# Designing a nanobody against a bacterial histidine kinase

The target is a histidine kinase from Alphaproteobacteria, or possibly one domain of it.

Target sequence: MAISDMIADSIVAAVISDPRLPDNPIIECNAAFEALTGYTREEVIGRNCRFLTGAGTEPQLMETLRAGIRERRPVMVEILNYRKDGHPFRNAVMVAPIFDSEGELLYFLGSQMQIPDGPDESRAAAARVKVEGLSPRQRTVLLAMAKGQLNKQIAHALGVSERTVKMHRAAMLRALGAQTTADAVRLAIEAGF

The binder is a nanobody of 118 residues, starting as: QVQLVEYGGGSVQAGGYLRLSCVASGSTFPILYMGWYRQAPGKERELVASIFSNGYTDYADSVKGRFTISRDNAKNTVYLQMNSLKPEDTAVYYCAAYEYTRNGKLYWGQGTQVTVSS

A model of the two together, with the target as the first chain:
């Protein structure tokens, strides 16, 4: 699976960054990210996502994201960001780590979604319904993915082959109506996992 | 398998200049990022300058305004123009390259010595 396949062809804006390079730069983004932010892929590659911040961006929410990245754990905030043309938008940002089979950090997945200002429980409730609709095995696989585990680690924990894990992942994506790994991880985090 | 070869190291007097180059060969995928790092004796390796294939650059504060990184994407070659050299720039300079593949891979050169005398 190419790195771009984690985010390609989704209607949900997404990026991949590589923390093994200085300042965790974006190494890939999808067309939905370009449409949402007004920046082209060429303009974003090599930059840290903080370029979306501006004068109205909440410092405590920036610190919440930074802490999740530093601690290598999934994190979601609803933060004020700015398009290239300066237009502000409320961004439901998810960031989640991806680890190799030896437990070393490889990537961060980032997902962005424009939302209305103000509190809203409807996304969390909808995500929970979707996750609760999975089979027990599919849910176990999804939750392990949301923690950044790879197929080999999941296979070991479940006592099955990696091939079987791949089958469960494919079925889980279909059951969630998710197009990509990033979309599925986002749903798990939104559901509260 | 990507291999990196550095050129252009050597000894100069303070206030002088050097130009380093590094050629990446054996790549079957685009080289997204190339960079120069340095390591002085007893110190950790540190970023000096980096450049993405789209031209986006970054520099260590200690070299801003003195060093310039550039690349030739067709030749998979990165350059570091080092002006107004100081004794504290003395180090082994390493080339690094990031090959955009399924898992992304960072490769390192063997390094080239730069020595700046007072």
């Amino acid at each position: 699976m190419a790195i771009s396949d984690m985010i390609a062809d989704s209607i949900v804006a997404a990026v991949i960054s590589d923390p093994r390079l200085p300042d965790n730069p974006i190494i890939e983004c999808n067309a939905a990210f370009e449409a949402l932010t007004g920046y082209t892929r060429e303009e974003v590659i090599g930059r840290n996502c903080r370029f979306l911040t501006g004068a109205g961006t909440e410092p405590q929410l920036m610190e919440t994201l930074r802490a999740g990245i530093r601690e290598r754990r999934p994190v979601m905030v609803e933060i004020l960001n700015y398009r290239k043309d300066g237009h502000p938008f409320r961004n439901a940002v998810m960031v989640a780590p991806i680890f190799d089979s030896e437990g070393e950090l490889l990537y961060f997945l980032g997902s962005q979604m424009q939302i209305p200002d103000g509190p809203d429980e409807s996304r969390a409730a909808a995500a929970r319904v979707k996750v609760e609709g999975l089979s027990p095995r599919q849910r176990t696989v999804l939750l392990a993915m949301a923690k950044g585990q790879l197929n080999k680690q999941i296979a070991h924990a479940l006592g099955v082959s990696e091939r079987t894990v791949k089958m469960h992942r494919a079925a889980m994506l279909r059951a969630l109506g998710a197009q990509t790994t990033a979309d599925a991880v986002r749903l798990a985090i939104e559901a509260g996992f | 398998q990507v291999q990196l070869v550095e050129y252009g190291g050597g000894s100069v007097q303070a206030g002088g200049y050097l130009r380093l180059s590094c050629v990446a060969s054996g790549s079957t995928f685009p080289i997204l990022y190339m960079g120069w790092y340095r390591q002085a004796p007893g110190k950790e390796r540190e970023l000096v300058a980096s450049i993405f294939s789209n031209g986006y650059t970054d520099y260590a504060d200690s070299v801003k305004g003195r060093f310039t990184i550039s690349r030739d994407n067709a030749k998979n070659t990165v350059y570091l123009q080092m002006n107004s050299l100081k004794p504290e720039d003395t180090a082994v300079y390493y080339c690094a390259a990031y090959e955009y593949t399924r898992n992304g891979k960072l490769y390192w050169g063997q390094g080239t010595q730069v020595t700046v005398s007072s």

The site includes the target's N-terminus, a stretch from Asp18 to Glu28 containing the hydrophobic Leu21, Pro22, Pro25 and Ile27, a patch around Glu42, Ile45 and Gly46, and Tyr107 on a strand. Numbering is sequential along each chain and follows no antibody scheme.

All structures and binding effects here are computed, not measured. Each variant is compared with its parent, the best design so far.

1. Should we expect Y100W to leave binding intact, or change it? The prediction is a change for the better. In the binder's CDR3, Tyr100 rests against the target's Ile3 and hydrogen-bonds to Glu28. Tryptophan loses that bond in this model but touches Ile3, Ser4, Ile27, Glu28 and Tyr107, so its larger ring probably covers the surface better. Elsewhere, binder Tyr98 reaches target Ile27 and binder Arg102 forms a salt bridge with target Asp5, while binder Phe52 loses touch with target Leu21. This variant becomes the parent.

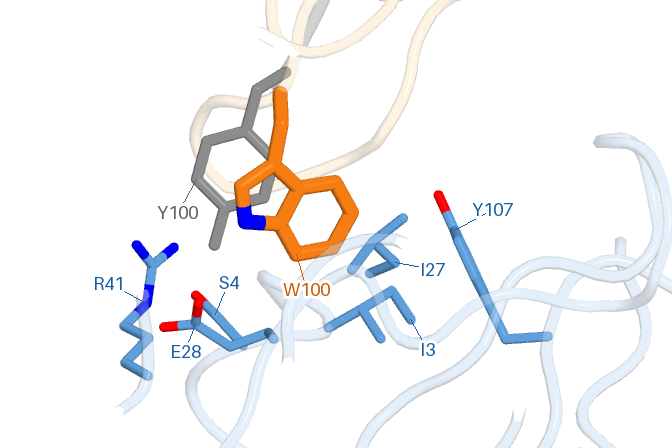
Y100W, with the old side chain in gray, the new one in orange, and target residues including Ile3, Ile27, Glu28 and Tyr107 in blue. Here and below, any dashes link polar atoms that lie close in one sampled model; only those that persist from model to model count as bonds in the text.

2. Does Y33D strengthen or weaken the complex? It is predicted to weaken it greatly. Tyr33 in CDR1 lies against Leu21 and Pro22 in a target loop, and with aspartate the nanobody has no reliable placement. A short, charged side chain is probably a poor partner for these nonpolar residues. The parent stays.

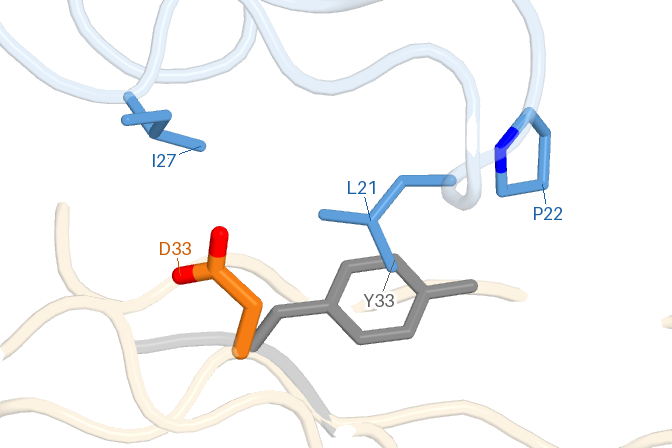
Y33D, overlaid on the parent's pose, with target Leu21, Pro22 and Ile27.

3. Does the nanobody bind better with Y98L? No, predicted binding is far worse. Tyr98 in CDR3 hydrogen-bonds to the target's Asp18 and nestles against Asp18, Leu21 and Ile27. Leucine is hydrophobic but offers neither the ring nor the hydroxyl, which may be why no convincing complex emerges.

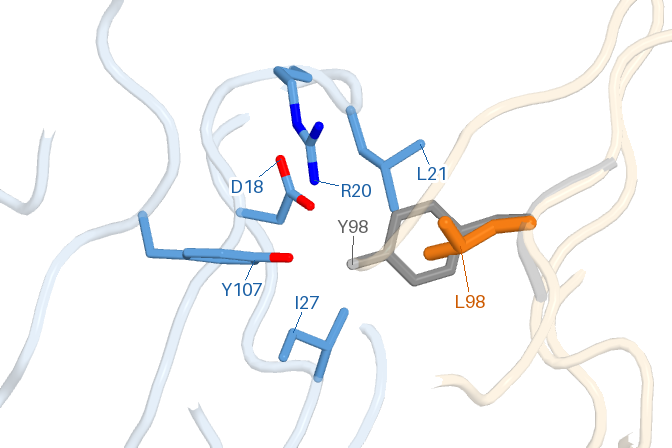
Y98L, overlaid on the parent's pose, with target Asp18, Leu21 and Ile27.

4. Is F52Q bad news for binding? Yes, very bad news in the model. Phe52 in CDR2 sits against the target's Pro25 and Gly46, loop residues that a flat ring can approach closely. Flexible, polar glutamine probably cannot replace that packing, and the variant's position on the target is uncertain.

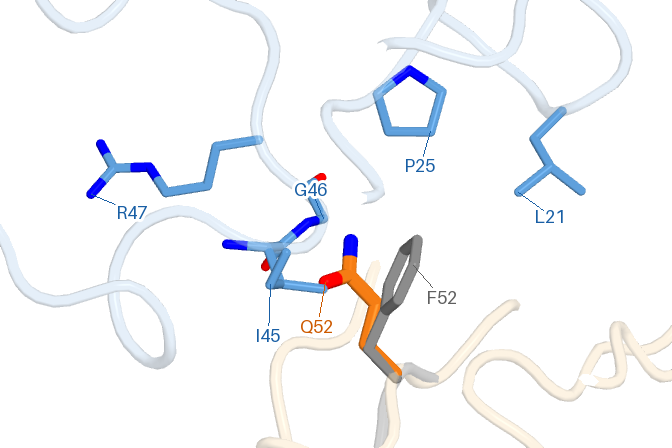
F52Q, overlaid on the parent's pose, with target Leu21, Pro25 and Gly46.

5. Should L32P go into an affinity-maturation round? No, it is expected to undermine binding severely. In the parent, Leu32 of CDR1 touches the target's Ile27 and Ile45, whereas the proline variant cannot be placed with confidence. Proline both shortens the hydrophobic reach and constrains the backbone, and either could be responsible.

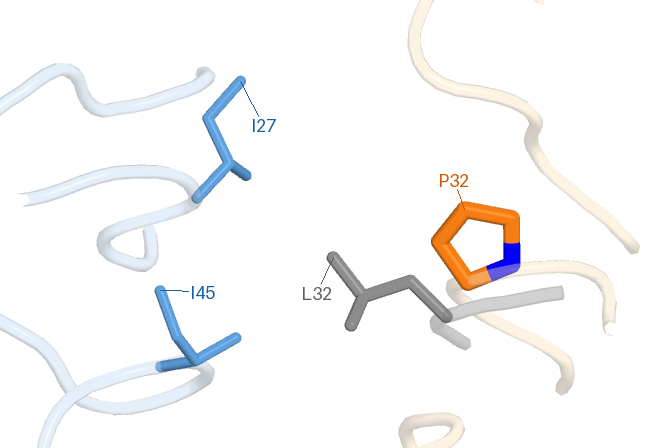
L32P beside target Ile27 and Ile45.

6. Will Y98D leave binding intact, or change it? The computed change is much for the worse, with no dependable arrangement of the two proteins. Aspartate removes the ring that meets the target's Leu21 and Ile27. It would also put a negative charge near target Asp18, plausibly turning a hydrogen bond into repulsion.

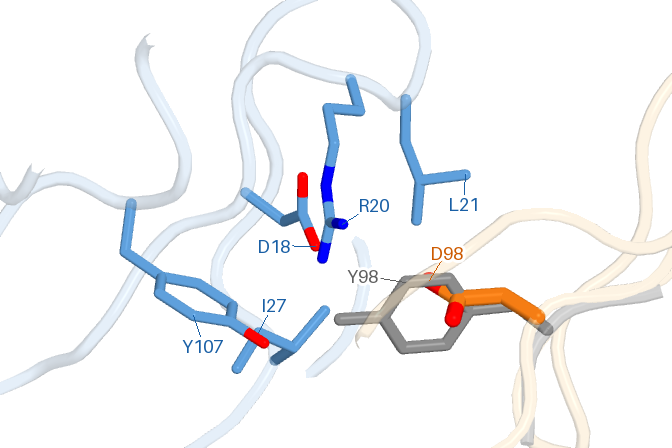
Y98D, overlaid on the parent's pose, with target Asp18, Arg20 and Leu21.

7. Does N54S strengthen or weaken the complex? It weakens the modelled complex sharply. Asn54 in CDR2 touches the target's Glu42 and hydrogen-bonds to the backbone of Glu42 and Ile45. Serine is also polar, but it may be too short to bridge those two points, and no clear binding mode is found.

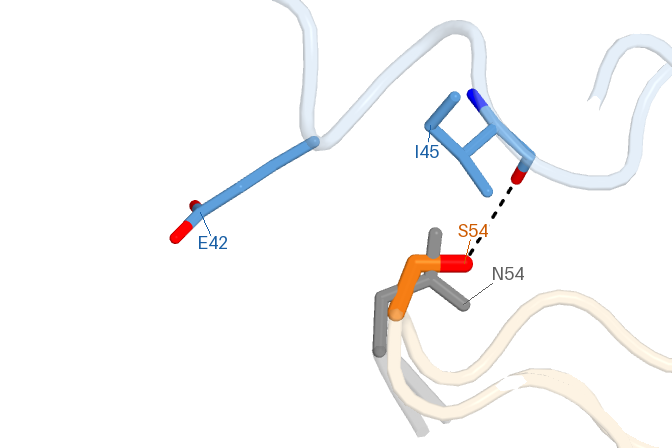
N54S beside target Glu42 and Ile45.

8. Does the nanobody bind better with Y56S? No, it is predicted to bind worse. Tyr56 in CDR2 leans on the target's Gly46 and Arg47, while serine makes no lasting contact. The loss of the ring's packing is the likely cost, and the parent still carries only Y100W.

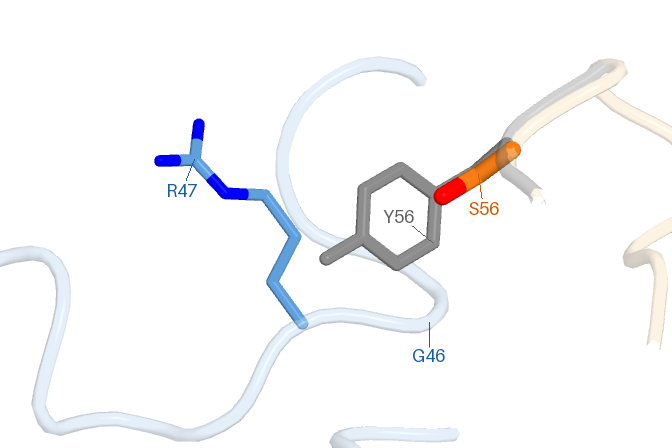
Y56S beside target Gly46 and Arg47.

9. Is K105V bad news for binding? No, the prediction is good news. Neither lysine nor valine at this CDR3 position holds a contact with the target. Elsewhere, binder Phe52 regains target Leu21, and binder Arg102 loses its salt bridge to target Asp5. These shifts do not clearly explain the gain, though valine might favor a useful loop shape. K105V joins Y100W in the parent.

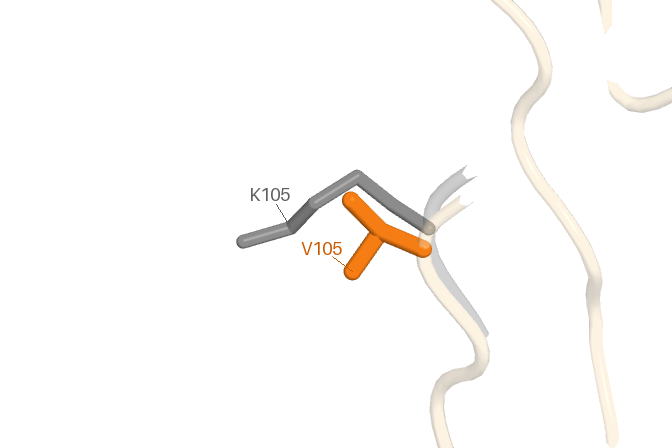
K105V, with no target residue near enough to be drawn.

10. Does Y56W belong in an affinity-maturation round? No, it lowers predicted binding. Tryptophan keeps the tyrosine's contact with target Arg47 but loses Gly46, while the salt bridge from binder Arg102 to target Asp5 returns. Both serine and tryptophan give up Gly46, suggesting that the fit against this glycine matters more than sheer size.

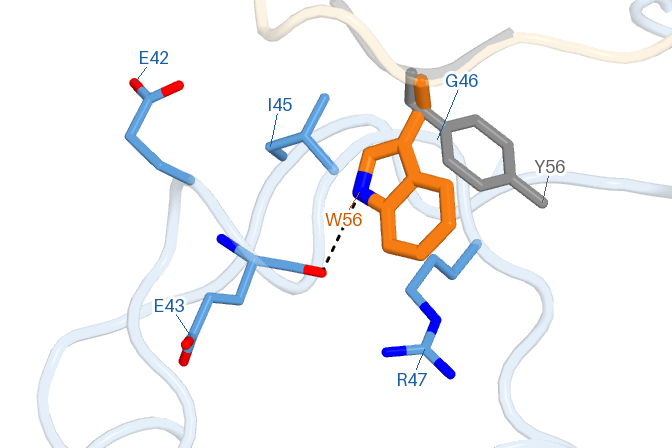
Y56W with target Ile45, Gly46 and Arg47.

11. Should we expect Y98G to preserve binding, or change it? Expect a large change for the worse. Glycine has no side chain to replace the tyrosine's contacts with target Asp18, Leu21 and Ile27, and it may also loosen CDR3. The model yields no trustworthy complex.

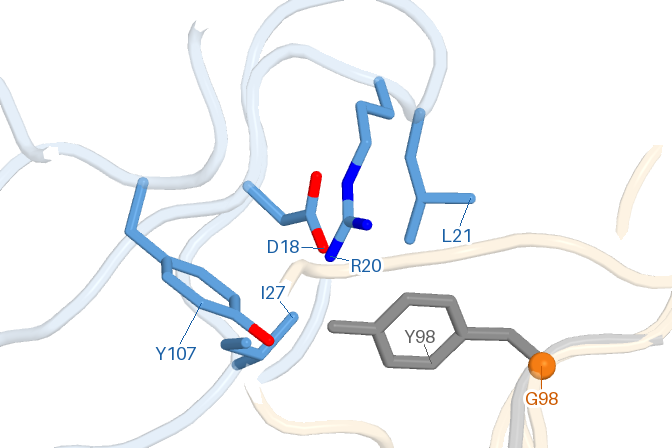
Y98G, overlaid on the parent's pose, with target Asp18, Leu21 and Ile27.

12. Does Y33I strengthen or weaken the complex? The computed complex is far weaker, and its geometry is uncertain. Isoleucine is nonpolar like the target's Leu21 and Pro22, yet it fails to stand in for tyrosine, as did aspartate. This loop seems to need the reach or flat face of the ring.

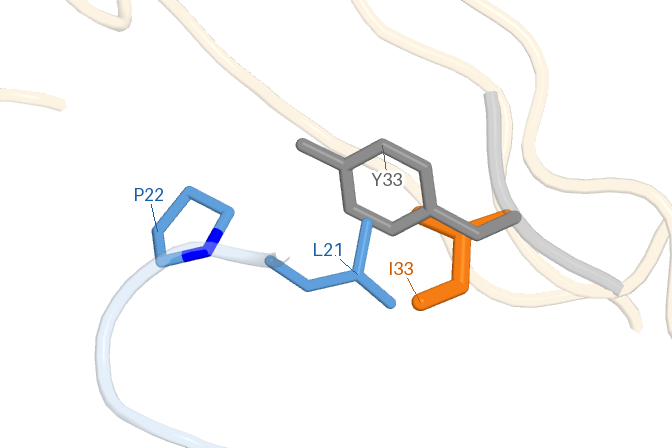
Y33I, overlaid on the parent's pose, with target Leu21 and Pro22.

13. Does the nanobody bind better with R102G? Yes, according to the prediction. In the parent, Arg102 of CDR3 touches the target's Ala2 and shares a backbone-to-backbone hydrogen bond with Ile3. Glycine gives up Ala2 but bonds through its backbone to those of both Ile3 and Ser4. Binder Asn103 also gains a hydrogen bond to the backbone of target Ile3, although binder Trp100 loses contact with that residue. Glycine's flexibility may let the loop align more closely with the target's N-terminus. R102G is carried forward.

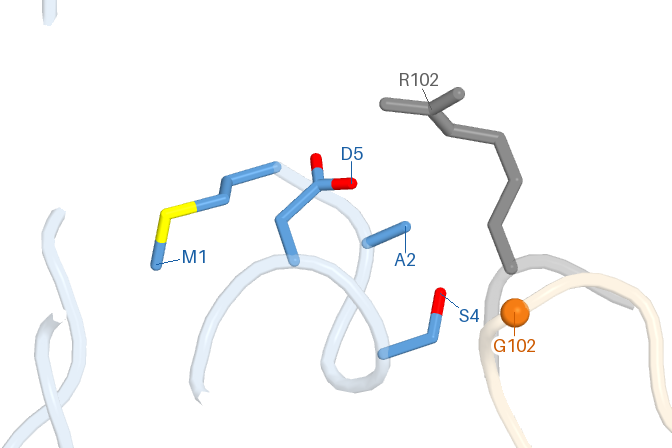
R102G with target Met1, Ala2, Ser4 and Asp5.

14. Is T101S bad news for binding? In the model it is neither good nor bad. Although position 101 lies between two CDR3 residues that meet the target, neither threonine nor serine makes a persistent contact, so the missing methyl group probably matters little. The parent keeps threonine.

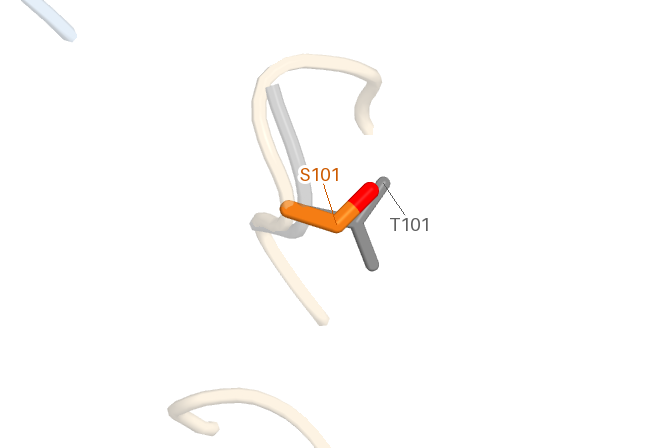
T101S, with no target residue near enough to be drawn.

15. Should D58S go into an affinity-maturation round? It is optional, since predicted binding is about the same. This CDR2 position does not consistently engage the target as either aspartate or serine, and its charge appears dispensable. The substitution is not kept.

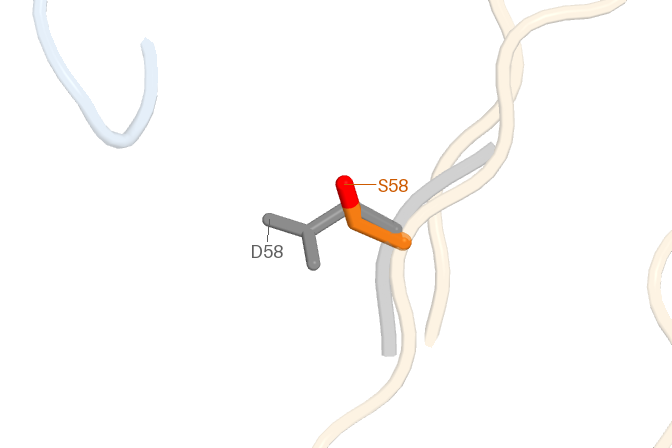
D58S, with no target residue near enough to be drawn.

16. Will Y98F leave binding intact, or change it? Predicted binding becomes far worse, with no reliable placement of the nanobody. Phenylalanine retains a ring that could meet the target's Leu21 and Ile27, and lacks only the hydroxyl that bonds to Asp18. Leucine, aspartate and glycine lack it too, so that hydrogen bond looks central.

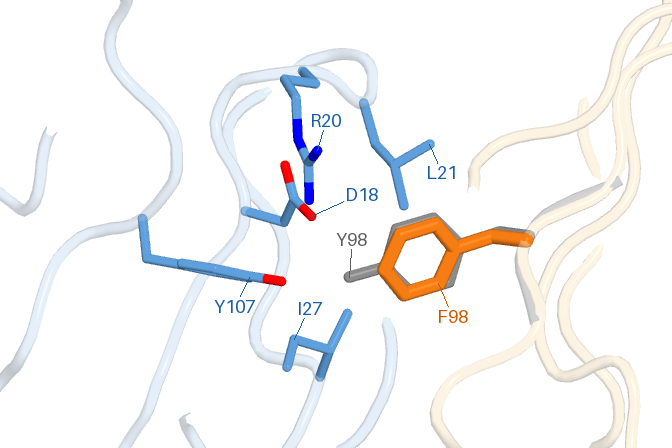
Y98F, overlaid on the parent's pose, with target Asp18, Leu21 and Ile27.

The best design combines Y100W, K105V and R102G. It is predicted to bind far better than the starting nanobody, and its interface is modelled with confidence.

Final sequence: QVQLVEYGGGSVQAGGYLRLSCVASGSTFPILYMGWYRQAPGKERELVASIFSNGYTDYADSVKGRFTISRDNAKNTVYLQMNSLKPEDTAVYYCAAYEWTGNGVLYWGQGTQVTVSS

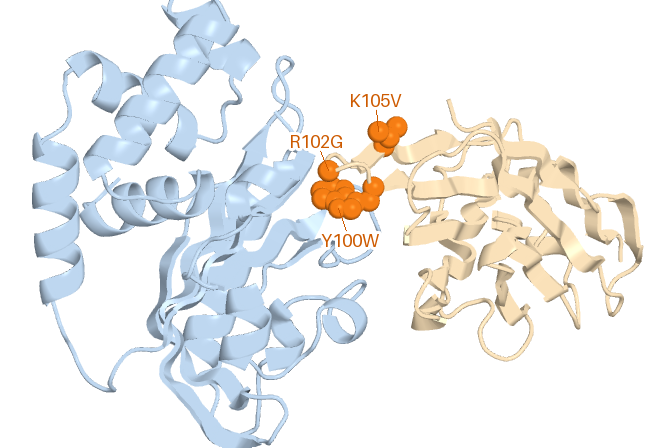
The final complex, with the target in pale blue, the binder in pale orange, and Y100W, K105V and R102G marked by orange spheres.

So what does this target want? The predictions favor aromatic and hydrophobic side chains over its nonpolar stretch. Binder Tyr33 covers the target's Leu21 and Pro22, binder Phe52 covers its Leu21, Pro25 and Gly46, and binder Leu32 meets its Ile27. Framework Leu47 also touches target Pro22, but is untested. Tyrosine is the preferred ring at binder position 56, against target Gly46. Tryptophan is preferred at 100, where in the final model it lies against target Ser4, Ile27 and Glu28 and also hydrogen-bonds to Glu28.

The predictions also favor precise hydrogen bonds: from binder Tyr98 to target Asp18, from binder Asn54 to the target backbone at Glu42 and Ile45, and from binder Gly102 and Asn103 to the target's N-terminal backbone. Away from direct contact, valine is favored over lysine at binder position 105, while 58 and 101 tolerate serine. The changes to avoid are trading interface rings for smaller or more polar side chains, putting proline at 32, enlarging Tyr56, shortening Asn54 and removing the hydroxyl of Tyr98.